Changing a nanobody against a ModE family regulator

The starting design is a nanobody that lies against a mostly helical surface of its target, a ModE family transcriptional regulator from Bacteroidota, possibly a single domain of it. All structures and binding outcomes here are predicted, and none is measured.

Target: MHIEMSKRPHTEIRIRIYTEDEPFLGIGRIQLLENIIEHGSIAKGAAAMNMSYRKAWQLVEYMNAMAERPLVEKRLGGSKGGGAYVTETGQELIRKFHELRLSAEQFVAQKAKEIGL

Starting nanobody: QVQLVESGGGLVQAGGSLRLSCAASGSISRNSIRGWYRQAPGKQRELVAAITRVGIYIYADSVKGRFTLSRDNAKNTVYLQMNSLKPEDTAVYYCNVLDSRNYWGQGTQVTVSS

Co-folded model of the target and the binder:
Amino acid sequence: MHIEMSKRPHTEIRIRIYTEDEPFLGIGRIQLLENIIEHGSIAKGAAAMNMSYRKAWQLVEYMNAMAERPLVEKRLGGSKGGGAYVTETGQELIRKFHELRLSAEQFVAQKAKEIGL
Amino acid sequence: QVQLVESGGGLVQAGGSLRLSCAASGSISRNSIRGWYRQAPGKQRELVAAITRVGIYIYADSVKGRFTLSRDNAKNTVYLQMNSLKPEDTAVYYCNVLDSRNYWGQGTQVTVSS
């Protein structure tokens, strides 16, 4: 398909998930978890998205407190030294968030076309 | 800015296999998700499979265990291996990149005869 550069509208959505009154998940926090997966530490994960280490650590601590099980744990020394990893619970939450986001993006895009946007 | 080209569709008998390819050109964000949707006539487009930059896979329940998504970063290409195909898998398959916005290919027809 040839897509011309035009002024045709497109849609973008932003999903935020709360536990009761407290913010829990959004795309930024999911991206932090993904960067921790890629880089093996909170510090390197934060740096990869131009986030301070202090903010990243606070977000991790906050998410772990809000979750039923920890999303990020420290990795003790070994062949790779110390660091952090995203737990299976954290990886499943990333998967669920993206499944929700992908479904919502498709619905919004299709609905926008149907109503003439 | 991002262009996607699907290939690999066709006609196949139930129980058969096909491999779809989606080559991307242009700049793709580090945070993009790449995947496949499908749309049968008269139905809404539905997610089939997706992969994040860090290798977390997302599969629709209807295709789990039968479809496998993979990527070749050197060729900027994602693949969908479709095994044990069923007539209900018949659809136009669209590759997709989601970052700040959705980018779509033109689609490739997959037809599974009974």

Numbering runs sequentially along each chain, without an antibody scheme. In CDR1, the binder's R30 forms a salt bridge with target E38, and I33 rests on target H98 and L102. In CDR2, R53 bonds to target N35 and E38, while T52, V54, I56 and I58 cover target E34, I37, Q91, I94, R95, H98 and E99. In CDR3, L98 lies against target R101, L102 and E105, and the binder's own R101 meets target H10. Framework residues Y37, R45 and L47 sit by target L102 and Q106.

Every change is in the binder, and each mutant is compared with its parent, the best design so far.

Q: Is the N31D, A50K mutant predicted to be affinity-enhancing, affinity-reducing or neutral?

A: Strongly affinity-reducing, with no reliable pose predicted. In the parent, N31 in CDR1 only grazes target Q31, and A50 in CDR2 grazes target L102. An acid near target E34 and a long, charged lysine beside a leucine could each be unwelcome.

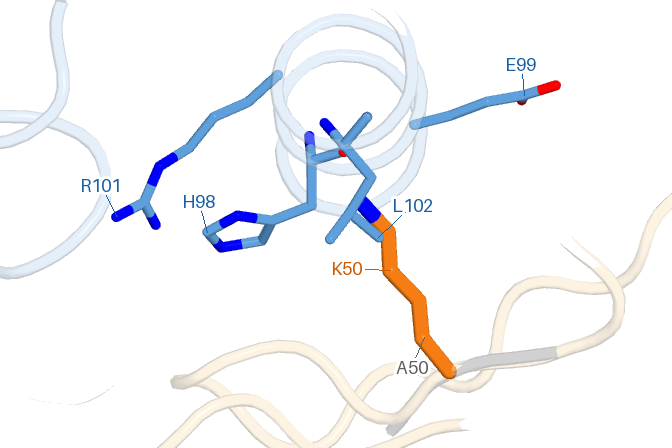
A50K laid onto the parent's pose near target H98, E99, R101 and L102, with the old side chain gray, the new one orange and target residues blue. Throughout, dashed lines are the polar contacts of just the one model drawn; some don't hold up in repeat predictions, and the text doesn't count them.

Q: What is the likely effect of A50V with Y57S?

A: Likely a loss in binding. V50 still only brushes target L102, and S57 in CDR2 gains a backbone hydrogen bond to target R95. However, the binder's Y37 and L47 lose their contacts with target L102, which suggests a shift that costs more than the new bond repays.

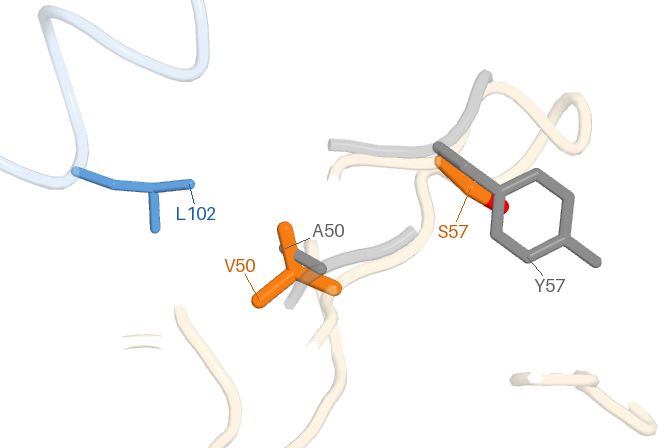
Y57S and A50V, with target L102.

Q: True or false: the T52Y, R53K mutant would outperform the parent.

A: False, it is predicted to do far worse, and its placement is uncertain. The parent's T52 lies against target H98, where tyrosine may be too large. Lysine keeps the charge of R53 but may not reproduce its bonds to target N35 and E38.

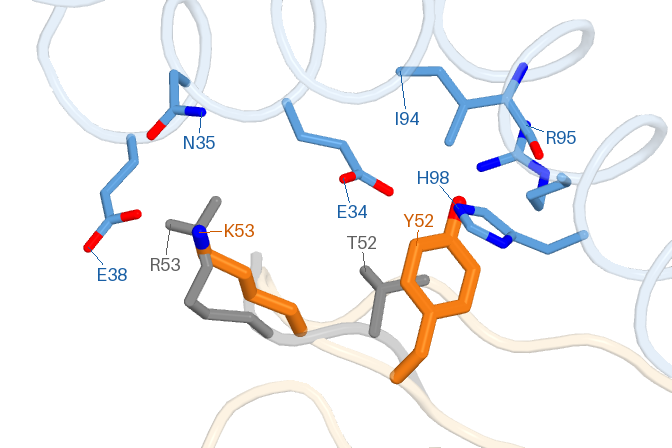
T52Y and R53K among target E34, N35, E38 and H98.

Q: How does the prediction classify Y57W with I58V?

A: Affinity-reducing. Tryptophan, like the tyrosine before it, hardly reaches target R95. The shorter V58 keeps target E99 but loses H98, so the mutant gives up some packing with nothing evident in return.

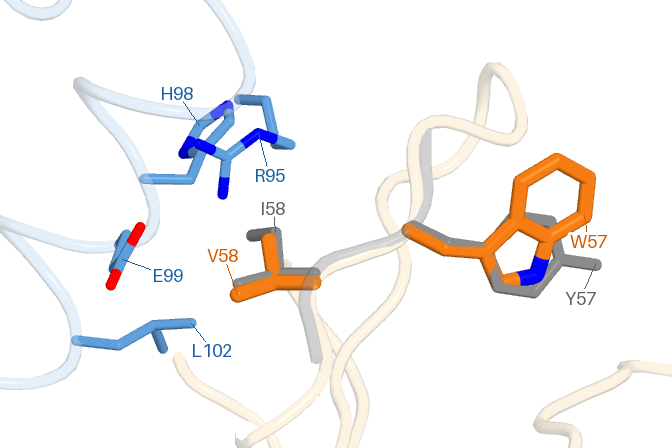
I58V and Y57W near target R95, H98 and E99.

Q: What would I33Y with I58G probably do?

A: A large loss in binding is expected, and no dependable pose emerges. The parent's isoleucines both meet target H98, with I33 also on target L102 and I58 on target E99. Enlarging one and removing the other side chain plausibly disrupts this shared patch.

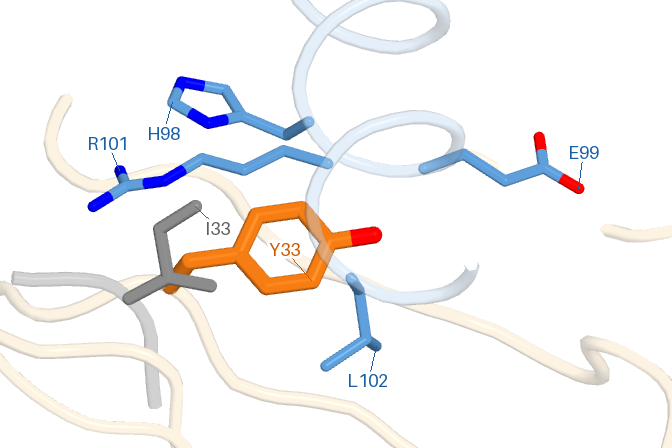
I33Y near target H98, R101 and L102.

Q: True or false: I33Y with R101N would improve on the parent.

A: False, the mutant is predicted to underperform. Y33 does find a place here, hydrogen bonding to target H98 and leaning on target H98 and R101. But the binder's N101 lets go of target H10, and its L47 and L98 leave target L102. Like charges also approach, binder D61 to target E99 and binder K64 to target R95. These costs may outweigh the new bond.

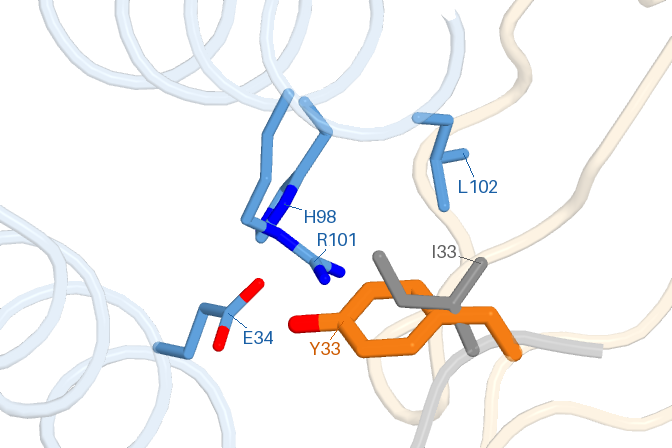
I33Y with target E34, H98, R101 and L102.

Q: Is N31Y with R34M expected to enhance affinity, reduce it or leave it alone?

A: It is expected to enhance it. Where N31 only grazed target Q31, Y31 lies against it and hydrogen bonds to target N35, as a ring with a polar tip can. Binder position 34, also in CDR1, has no consistent contact before or after. Binder R53 loses its bond to target N35 and L47 leaves target L102. The tyrosine offers the visible explanation, but the changes are not separated. Both carry forward into the new parent.

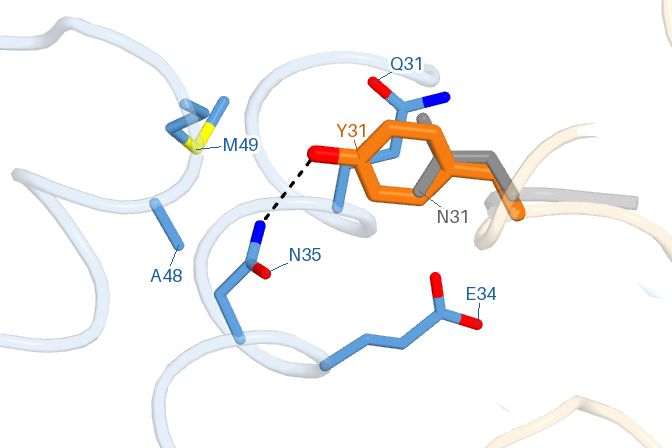
N31Y beside target Q31, E34 and N35.

Q: What is the likely effect of R30Y with V54R?

A: Likely a large loss in binding, with no trustworthy pose. The parent's R30 bonds to target N35, H39 and E38, and V54 nestles against target E34, I37 and E38. Although the nearby acids might attract arginine, it may be too bulky for valine's place, and tyrosine cannot replace a salt bridge.

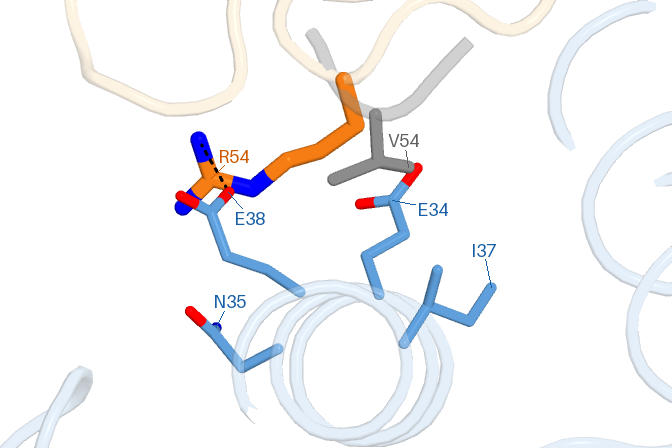
V54R near target E34, I37 and E38.

Q: True or false: the Y57F, R101Q mutant would beat the parent.

A: False, the two are predicted to tie. F57 remains at the fringe of target R95, and the binder's Q101 rests on target H10 as its arginine did. Neither the hydroxyl nor the positive charge appears essential.

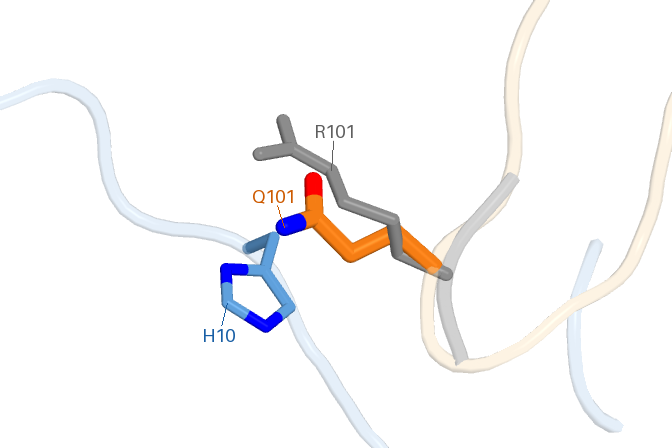
R101Q beside target H10.

Q: Classify the predicted effect of Y57F with I58F on affinity.

A: Affinity-reducing. F57 again just brushes target R95. F58 trades the isoleucine's contact with target E99 for R95 and H98, while binder T52 leaves target H98 and R53 gains a salt bridge with target E38. Since Y57F was part of a neutral pair, the ring at 58 is the likelier problem, though it is not tested alone.

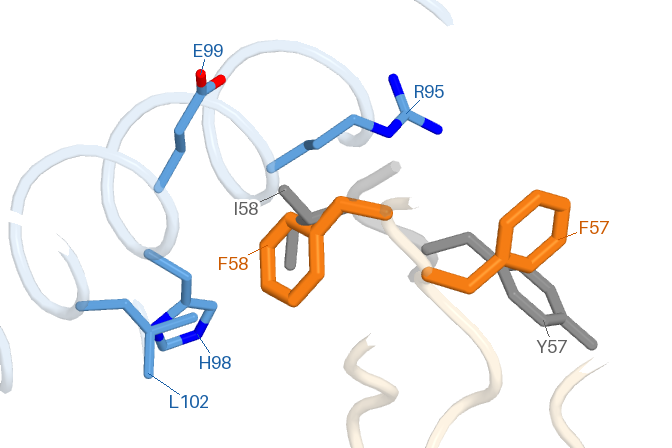
I58F and Y57F near target R95, H98 and E99.

Q: What is the probable result of V54L with L98I?

A: Probably a large loss in binding. L54 meets the same target residues as valine, E34, I37 and E38. I98 keeps target L102 but loses R101 and E105, and binder T52 leaves target H98. Isoleucine branches closer to the backbone, which may limit its reach, but these contacts do not fully explain so large a drop.

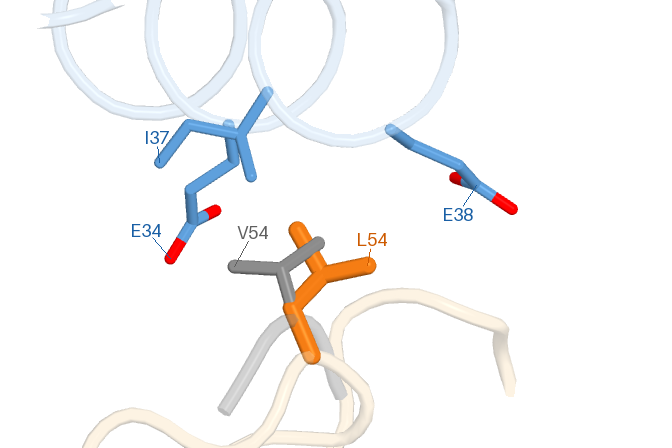
V54L against target E34, I37 and E38.

Q: True or false: the I56E, R101N mutant would surpass the parent.

A: False, it is predicted to fall far short and has no settled pose. The parent's I56 rests on target Q91, I94 and R95, where burying a charge could be costly even beside an arginine. The other change alters the binder residue that meets target H10 and may contribute.

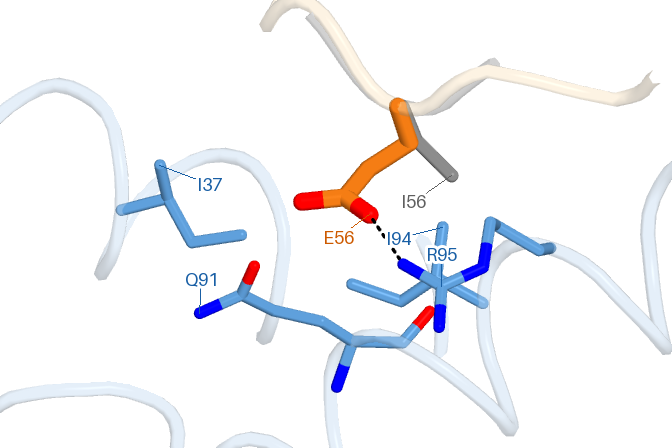
I56E near target I37, Q91, I94 and R95.

Q: Is Y57L with L98D predicted to be enhancing, reducing or neutral?

A: Affinity-enhancing. L57 stays marginal to target R95. D98 keeps the leucine's contact with target L102 and turns packing against target R101 into a salt bridge, despite the like charge of target E105 nearby. Binder N102 gains a hydrogen bond to target E105 and framework W104 meets target Q106, while binder R45, T52 and R101 lose contacts. Charge pairing is a plausible reason, but neither change is isolated. This mutant becomes the parent.

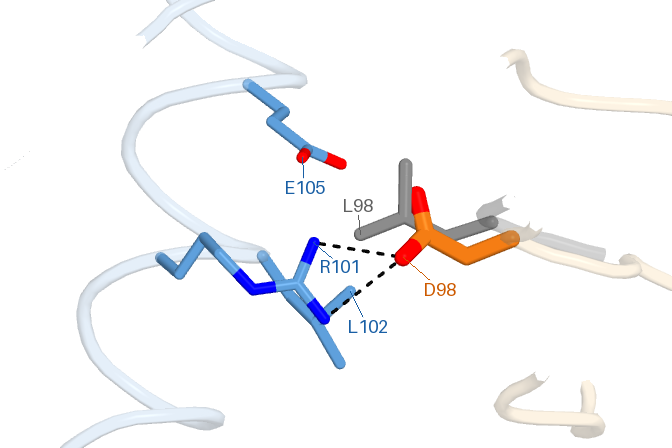
L98D with target R101, L102 and E105.

Q: What is the likely effect of I58N with N102K?

A: Likely no real change in binding. N58 leaves target H98, keeps E99 and hydrogen bonds to R95. In CDR3, K102 replaces a hydrogen bond to target E105 with a salt bridge. Binder R30 loses its bond to target N35 and W104 leaves target Q106, while R45 and R53 gain bonds. The exchanges seem to balance, so the parent stays.

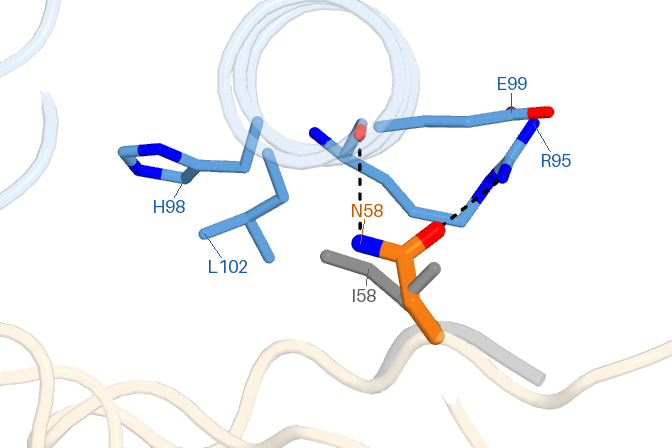
I58N near target R95, H98 and E99.

Q: True or false: the I28L, R30S mutant would outdo the parent.

A: False, a tie is predicted. Position 28 in CDR1 has no lasting contact either way. S30 gives up the arginine's bonds to target N35, H39 and E38 and merely skims E38. Those bonds may be worth less than they look, perhaps because water competes for them.

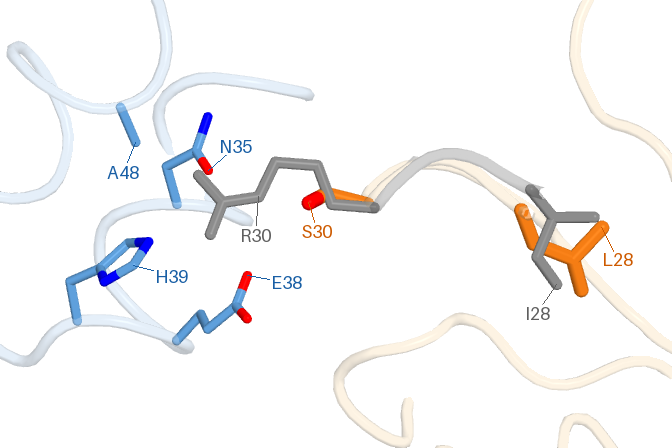
R30S and I28L near target N35, E38 and H39.

Q: Which class does the prediction give Y31E with T52I?

A: Affinity-reducing. E31 loses the tyrosine's hold on target Q31 and N35, and binder R30 loses its hydrogen bonds to target N35 and H39. I52 sits more firmly on target H98, and binder R53 gains bonds to target E34, N35 and E38, apparently without compensating. Like N31D, this puts an acid near an acidic stretch of the target.

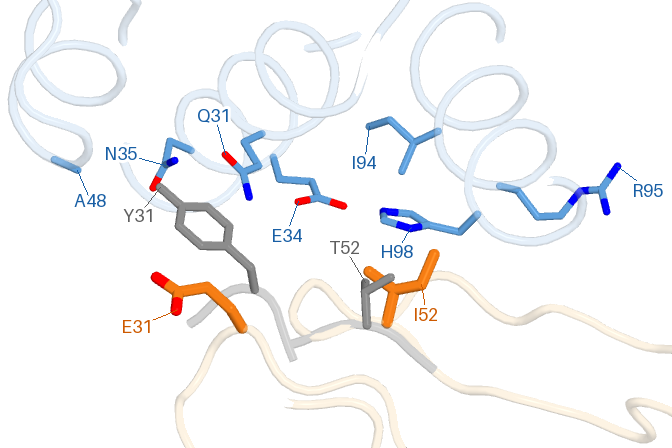
Y31E and T52I with target Q31, E34, N35 and H98.

Q: What would I56K with I58L likely do?

A: Likely a large loss in binding, with no convincing pose. The parent's I56 covers target Q91, I94 and R95, and I58 covers target H98 and E99. Lysine brings a positive charge toward target R95. Both charges tried at 56 accompany large losses, suggesting a nonpolar site, though I58L may share the blame.

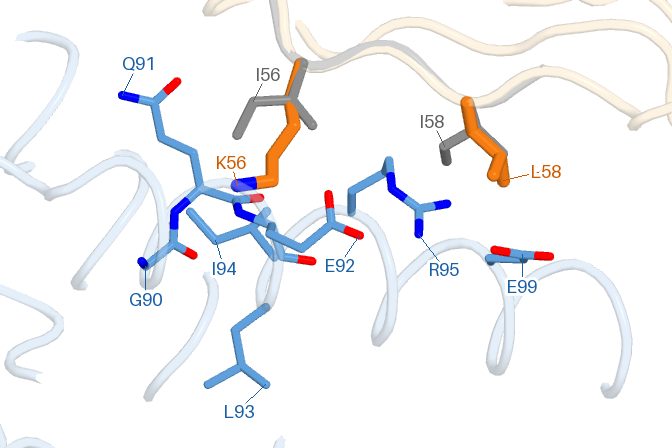
I58L and I56K laid onto the parent's pose near target Q91, I94, R95 and E99.

The best design overall carries N31Y, R34M, Y57L and L98D. It is predicted to bind far better than the start, with a confidently modelled interface.

Final nanobody: QVQLVESGGGLVQAGGSLRLSCAASGSISRYSIMGWYRQAPGKQRELVAAITRVGILIYADSVKGRFTLSRDNAKNTVYLQMNSLKPEDTAVYYCNVDDSRNYWGQGTQVTVSS

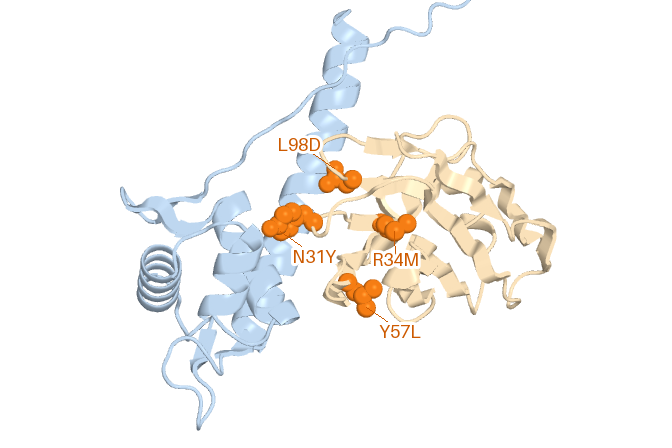
The final complex, with the target pale blue, the binder pale orange and the side chains that differ from the start as orange spheres.

Because the changes come in pairs, preferences at single positions are inferences. Against this target, the predictions favor a compact nonpolar center: binder I33 on target H98, V54 on target E34, I37 and E38, and I56 on target Q91, I94 and R95. Binder position 58 suits isoleucine on target H98 and E99, with asparagine tolerated alongside N102K.

Around that center, they favor tyrosine at binder position 31 for target Q31 and N35, aspartate at 98 for target R101, and a hydrogen bond donor at 102 for target E105, with binder Y37 and W104 on target Q106. Binder positions 28, 30, 57 and 101 allow some variation. The predictions discourage acids at binder position 31, charge at 56, larger side chains at 33, 50, 52 and 54, and glycine, valine, leucine or phenylalanine at 58. Added polar bonds alone do not reliably improve predicted binding.